The target is glutaredoxin from Pseudomonadota.

Target sequence: MTNVIMYKTPICPYCTKAKGLLQRKGITNITEIDISTSDALREEMLTRSGGRKTVPQIFIGSTHVGGCDDLYELDRQGGLDKLLEGLSSNALK

Starting binder: DEDDRDPAAWLAILQQMIDSDEFGDEEMKALYRRLRDAFRRGGLRAMKRAIREEVPGEDGEKVIRQIVDYILRKINQ

In silico complex, binder last:
Amino acid sequence: MTNVIMYKTPICPYCTKAKGLLQRKGITNITEIDISTSDALREEMLTRSGGRKTVPQIFIGSTHVGGCDDLYELDRQGGLDKLLEGLSSNALK
Amino acid sequence: DEDDRDPAAWLAILQQMIDSDEFGDEEMKALYRRLRDAFRRGGLRAMKRAIREEVPGEDGEKVIRQIVDYILRKINQ
Repeated sequence: MTNVIMYKTPICPYCTKAKGLLQRKGITNITEIDISTSDALREEMLTRSGGRKTVPQIFIGSTHVGGCDDLYELDRQGGLDKLLEGLSSNALK
Repeated sequence: DEDDRDPAAWLAILQQMIDSDEFGDEEMKALYRRLRDAFRRGGLRAMKRAIREEVPGEDGEKVIRQIVDYILRKINQ
């Protein structure tokens, strides 16, 4: 199982756009955390992201990728495929 | 077609989405302002076009469904 976490709000176009990319890469198990109903979850996102207040915030394994634009840029550079492949290799250990 | 029979209700709900912190940060509010402006100019059809420009393809169709379903639900409350 790939450990992918996305902080989001209920209606979030950029969250949907980011999720679409991950799903096209074959990621079907995304843990989505809705921050709209909990100050504690909003603070969790802020802490884990090093101060980012916007959604989405995406974590793949221990790596903080960032928001939707950051995810798409990582993919354009070829880094997203490598990051996802790394998780599969570690799971096989 | 049937989704924008009450344009004033649609614009009111779009404005609530702009004004509410529940729907996101300033980046998201800017997007919802563009959708409201598109709806004001050309109704639901123009709003859908604006969404497709921002979120192309199948992902954009999902966004359209999410937003339209939300607005219709609020109208019916």

Every structure here is computed, and every gain, loss or tie is an estimate rather than a measurement.

The first variant swaps binder Met28 to Val, Arg34 to Leu and Glu54 to Asp. Met28 rests on target Pro13 and Tyr14, Arg34 grazes that tyrosine, and Glu54 packs against it and hydrogen-bonds to it. The variant comes out far behind the start in the prediction. Asp54 keeps both interactions, but Val28 hardly reaches its partners and Leu34 has no lasting contact. Thinner packing around Tyr14 is a plausible cause.

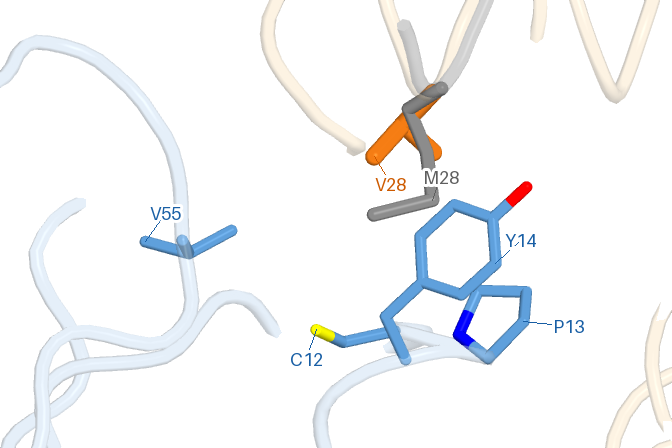
Binder Met28 to Val beside target Pro13 and Tyr14, with the old side chain gray, the new one orange and target residues blue. Dashes in these pictures mark polar contacts in a single prediction; only those that persist from model to model count as bonds in the text.

The start remains the incumbent, and its fourth helix takes Asp59 to Glu and Ile67 to Val. Asp59 lies against target Lys17 and forms a salt bridge with Arg24, while Ile67 covers target Ile11. By the model, binding becomes less likely. Glu59 keeps the bridge but shifts onto target Thr16 and Gly20, and the shorter Val67 only brushes Ile11. Even within one chemical class, length seems to matter.

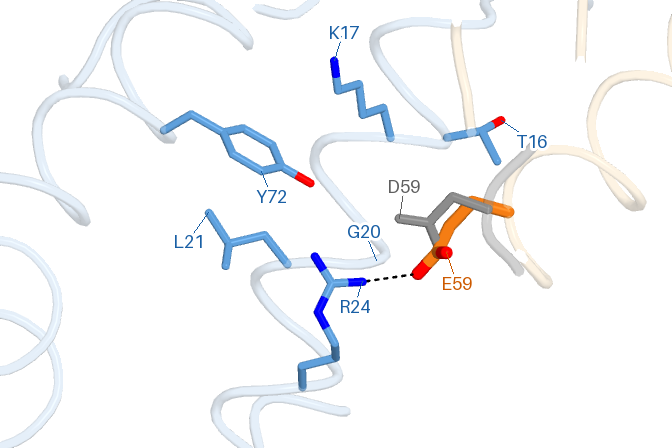
Binder Asp59 to Glu among target Thr16, Lys17, Gly20 and Arg24.

Next come Glu22 to His, in a binder loop touching target Ser36, and Met28 to Phe, in the second helix over target Pro13 and Tyr14. The prediction puts this pair behind. His22 still meets Ser36 and Phe28 adds target Cys12 and Val55, but binder Asp59 leaves target Lys17. The rigid ring may shift how the binder sits.

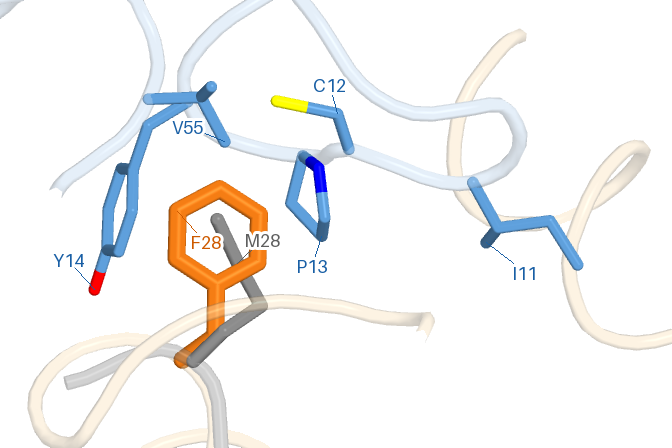
Binder Met28 to Phe with target Cys12, Pro13, Tyr14 and Val55.

Arg34 to Trp, Gln66 to Leu and Tyr70 to Val change binder residues that respectively graze target Tyr14, hydrogen-bond to Thr16 and lean on Ile11. This variant is far less likely to bind, by the model. Its placement is too uncertain for contacts to be read, though leucine's side chain cannot supply the hydrogen bond and valine offers less surface than tyrosine.

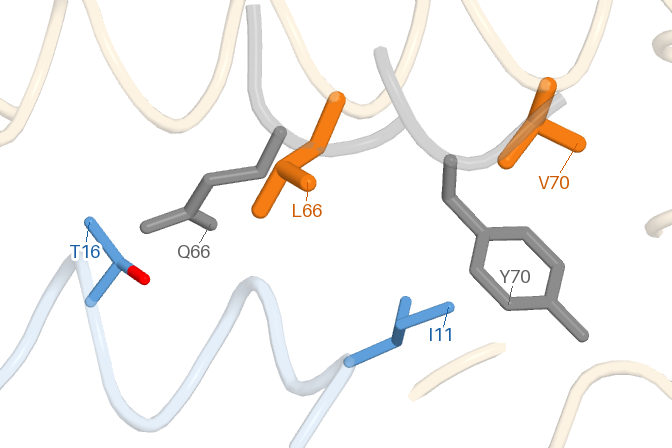
Binder Gln66 to Leu and Tyr70 to Val near target Ile11 and Thr16.

Binder Glu54 to Lys alters the third helix's hydrogen-bond partner for target Tyr14, and Val63 to Ile enlarges a residue on target Pro13 and Thr16. The result falls far behind in the prediction. Ile63 keeps both neighbours, whereas Lys54 disengages and binder Asp59 slips off target Lys17. Losing the carboxylate that accepts the tyrosine's hydrogen bond is the likelier culprit.

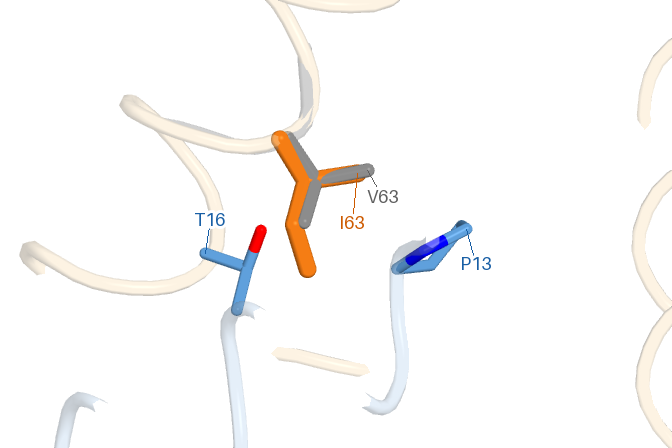
Binder Val63 to Ile against target Pro13 and Thr16.

Another variant pairs Glu27 to Leu with Val63 to Tyr, at binder positions resting on target Tyr14 and on Pro13 and Thr16, respectively. It trails the incumbent in the prediction. Leu27 finds no steady partner. Tyr63 spreads onto target Ile11 and Cys12 and hydrogen-bonds to the Ile11 backbone, while binder Phe23's backbone bonds to target Thr9. These added contacts do not explain the setback, though the loss at Tyr14 might.

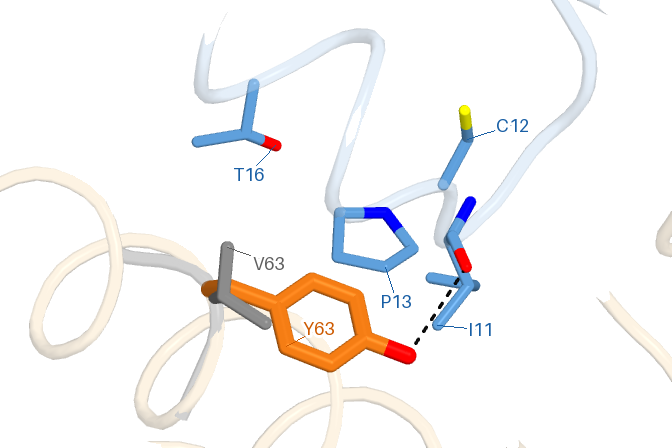
Binder Val63 to Tyr with target Ile11, Cys12, Pro13 and Thr16.

Binder Phe23 to Gly removes a loop side chain lying on target Ile11, and Glu27 to Gln neutralizes one lying on Tyr14. This variant comes out ahead in the prediction and becomes the incumbent. Gly23 has no stable contact, and Gln27 stays on Tyr14. The backbone of binder Glu54 gains a hydrogen bond to target Lys17, while binder Tyr32 loses its bond to the Ile11 backbone. A freer loop could help, as could less negative charge near target Asp69.

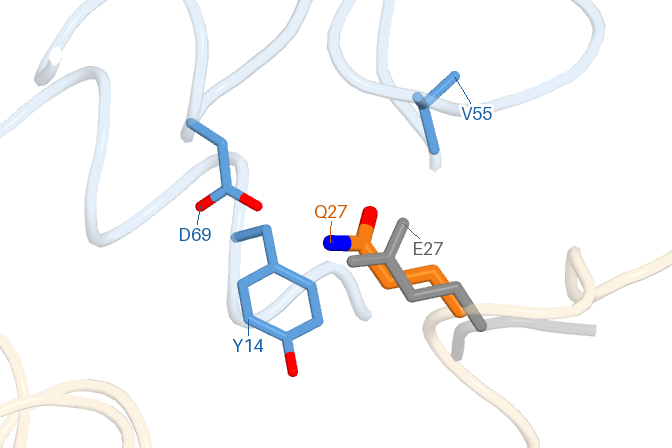
Binder Glu27 to Gln near target Tyr14, Val55 and Asp69.

With Gly23 and Gln27 carried forward, the binder takes Leu31 to Thr and Arg34 to Glu. Leu31 covers target Pro13 and Tyr14, and Arg34 skims the latter. By the model, binding is much less likely. Thr31 scarcely reaches either ring, Glu34 is out of contact, and binder Gln27 and Glu54 stop packing against Tyr14. Binder Tyr32 engages target Ile11, but apparently cannot make up for the lost cover.

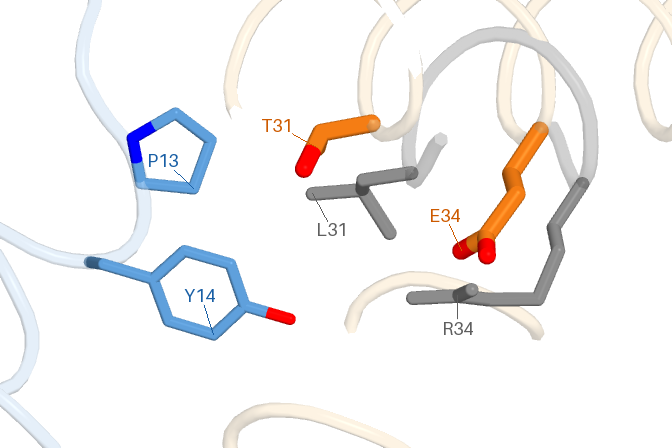
Binder Leu31 to Thr and Arg34 to Glu beside target Pro13 and Tyr14.

Gln27 to Phe and Tyr70 to Asn replace binder contacts with target Tyr14 and Ile11, respectively. The prediction leaves this variant far behind. Phe27 moves to target Thr54, and Asn70 remains on Ile11. Tyr14 thus loses a neighbour, and a small polar amide probably suits isoleucine less well than an aromatic ring does.

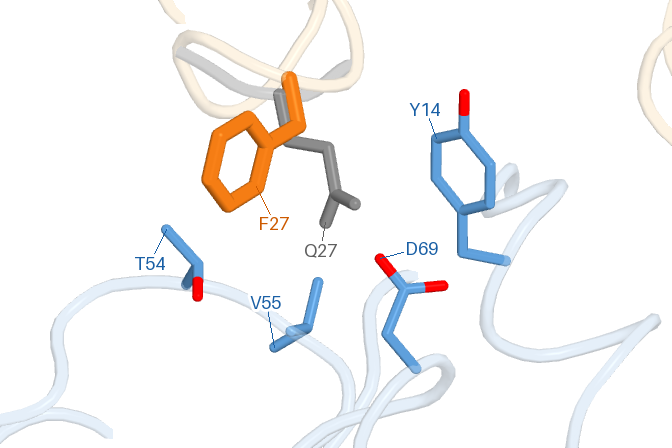
Binder Gln27 to Phe with target Tyr14, Thr54, Val55 and Asp69.

The next swaps are Tyr32 to Trp, where the binder lightly touches target Ile11 and Pro13, and Asp59 to Ser, at the salt bridge to target Arg24. Modelled binding becomes far less likely, and no reliable arrangement of the complex emerges. Serine lacks the charge for the bridge and tryptophan may crowd the interface, but both explanations rest on chemistry alone.

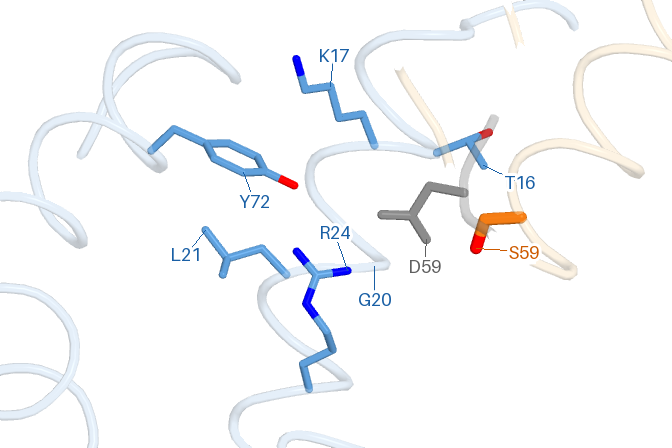
Binder Asp59 to Ser near target Lys17, Gly20 and Arg24.

Binder Asp25 to Arg comes with Glu54 to Met. Asp25 sits on target Thr54 and hydrogen-bonds to the backbone of target Val55; Glu54 bonds to target Tyr14 and, through its backbone, Lys17. The pair lands far behind in the prediction. Arg25 approaches target Arg42, Met54 only grazes its partners, and binder Gln27 and Leu31 come off Tyr14. Charge repulsion and a looser hold on the tyrosine may both contribute.

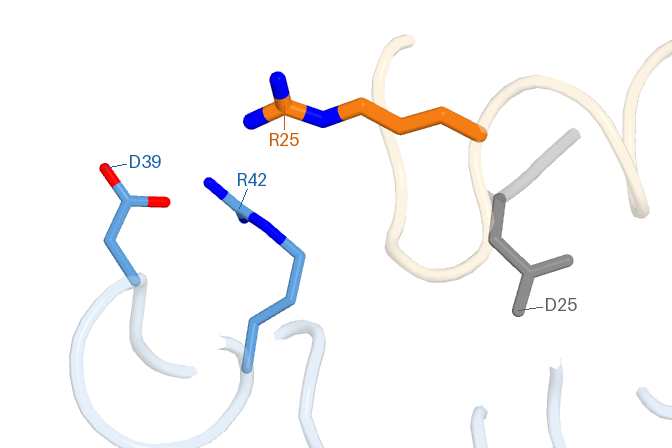
Binder Asp25 to Arg near target Asp39 and Arg42, with the old binder laid onto the new pose.

Within the binder loop, Gly23 to Leu fills a position with no steady contact, and Asp25 to Tyr replaces the partner of target Thr54 and Val55. The model rates this variant less likely to bind. Leu23 skims target Thr9 and Arg42, Tyr25 settles on nothing, and binder Leu31 leaves target Tyr14. The loop may not accommodate this much bulk.

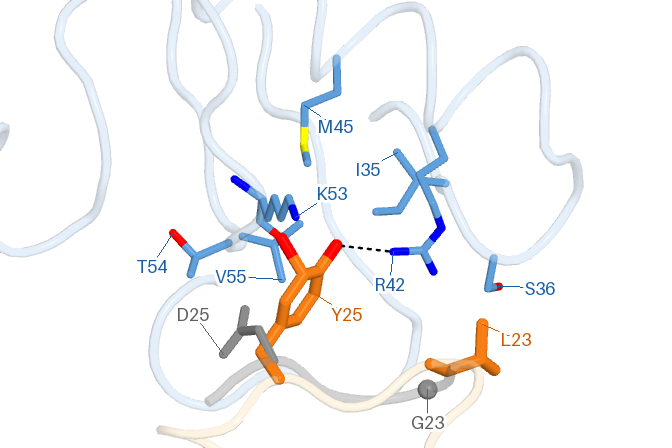
Binder Asp25 to Tyr and Gly23 to Leu with target Arg42, Thr54 and Val55.

The same binder positions now take Gly23 to Gln and Asp25 to Val, again replacing a free glycine and the aspartate at target Thr54 and Val55. This comes out behind in the prediction. Gln23 brushes target Thr9, Pro10 and Ile11, while Val25 touches target Val55 without the hydrogen bond. A nonpolar side chain may be a poor match for that exposed backbone.

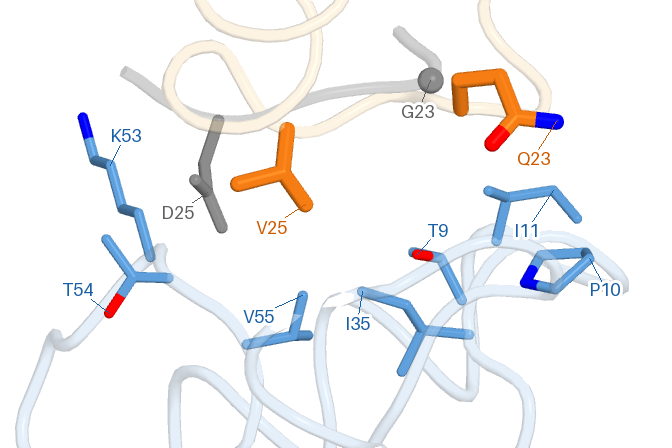
Binder Asp25 to Val and Gly23 to Gln with target Thr9, Ile11, Thr54 and Val55.

Asp25 to Ser shortens the binder residue at target Thr54 and Val55, and Gln66 to Glu charges the one hydrogen-bonded to target Thr16. By the model, this variant is more likely to bind, and both swaps join the incumbent. Ser25 stays on Thr54, Glu66 keeps its bond, and binder Gly23 now bonds backbone to backbone with target Val55. The small serine may let the loop settle closer, though its effect cannot be separated from Glu66's.

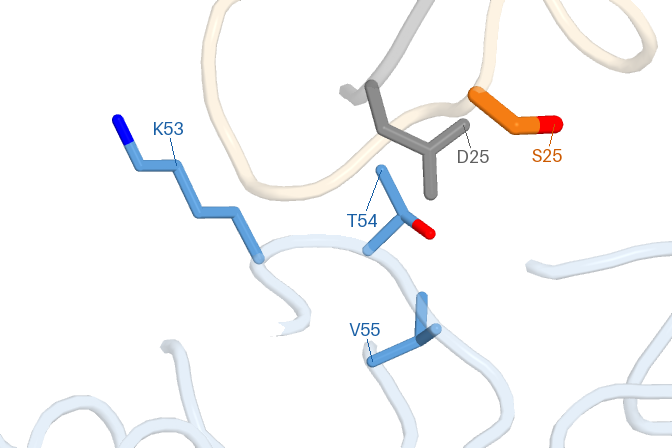
Binder Asp25 to Ser beside target Lys53, Thr54 and Val55.

On this incumbent, the swaps are Asp1 to Ser, Val55 to Ile and Asp69 to Ala. Binder Val55 rests on target Lys17, and neither aspartate has a lasting contact. The variant moves ahead in the prediction, so all three are kept. Ile55 reaches target Pro13 as well as Lys17, and binder Lys62 settles against target Thr16. Ser1 and Ala69 remain off the interface. Fuller packing is a likely reason, but shedding two negative charges could also matter.

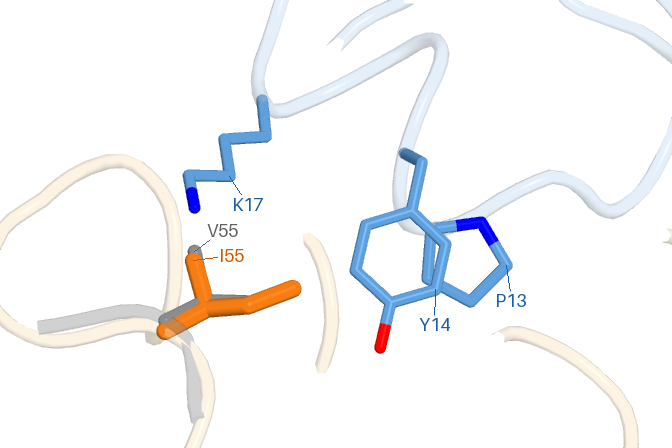
Binder Val55 to Ile with target Pro13, Tyr14 and Lys17.

Glu54 to Leu and Asp59 to Gln then replace the binder acids that engage target Tyr14 and target Lys17 and Arg24, respectively. The prediction places this variant far behind. Leu54 loses touch with the target, while Gln59 lies on Lys17 and Gly20 and trades the Arg24 salt bridge for a hydrogen bond. Either missing carboxylate could account for the drop.

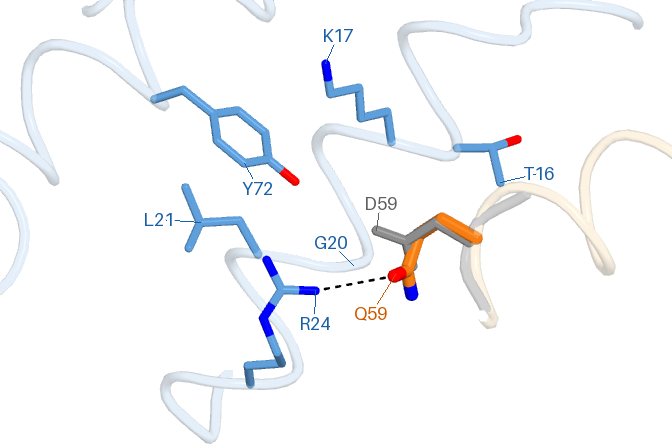
Binder Asp59 to Gln among target Lys17, Gly20 and Arg24.

Binder Gly23 to Phe and Gln27 to Lys change the backbone partner of target Val55 and a neighbour of target Tyr14. The variant comes out about level in the prediction, and the incumbent stays. Phe23 keeps the backbone bond and meets target Thr9, Ile35 and Arg42. Lys27 holds Tyr14 and adds a salt bridge to target Asp69. Binder Ile67 lets go of target Ile11, however, which may offset those gains.

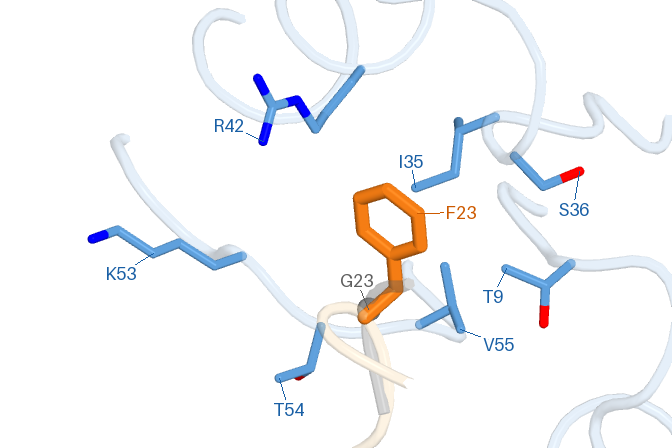
Binder Gly23 to Phe with target Thr9, Ile35, Arg42 and Val55.

The best design overall carries Asp1 to Ser, Phe23 to Gly, Asp25 to Ser, Glu27 to Gln, Val55 to Ile, Gln66 to Glu and Asp69 to Ala. It comes out far ahead of the start in the prediction, with a confidently modelled interface.

Final binder: SEDDRDPAAWLAILQQMIDSDEGGSEQMKALYRRLRDAFRRGGLRAMKRAIREEIPGEDGEKVIREIVAYILRKINQ

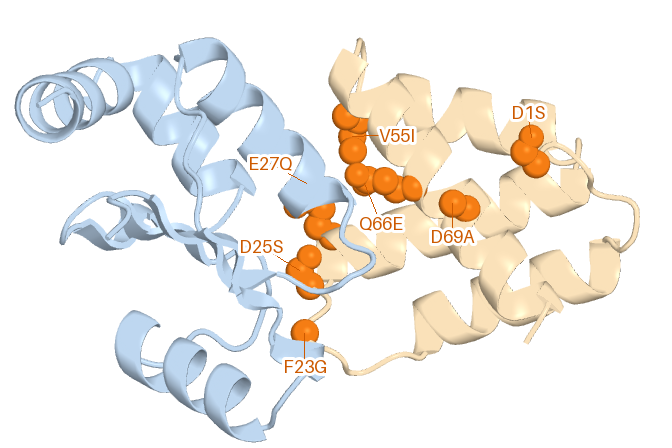
The whole final complex, with the target pale blue, the binder pale orange and side chains that differ from the start as orange spheres.

The predictions favor a binder that encloses target Pro13 and Tyr14 with medium-sized nonpolar side chains: Met28 and Leu31 on both, and Ile55 spanning Pro13 and Lys17. Binder Gln27 and Tyr32 complete that cover, Val63 lies between target Pro13 and Thr16, and Ile67 and Tyr70 shield target Ile11.

Around this patch, they favor binder Glu54 hydrogen-bonded to target Tyr14, Asp59 paired with target Arg24, and a hydrogen-bonding residue such as Glu66 at target Thr16. In the binder loop, a small polar residue at 25 fares best, alongside a backbone bond from position 23 to target Val55 that either glycine or phenylalanine can make.

Because the swaps come in groups, each single preference is an inference. Even so, the predictions argue against replacing binder Glu54 or Asp59, even with another acid, and against shrinking the side chains at 28, 31, 67 or 70. They also disfavor nonpolar residues at 27, bulky, positive or nonpolar ones at 25, and aromatic rings at 28 or 63, even where those rings touch more of the target.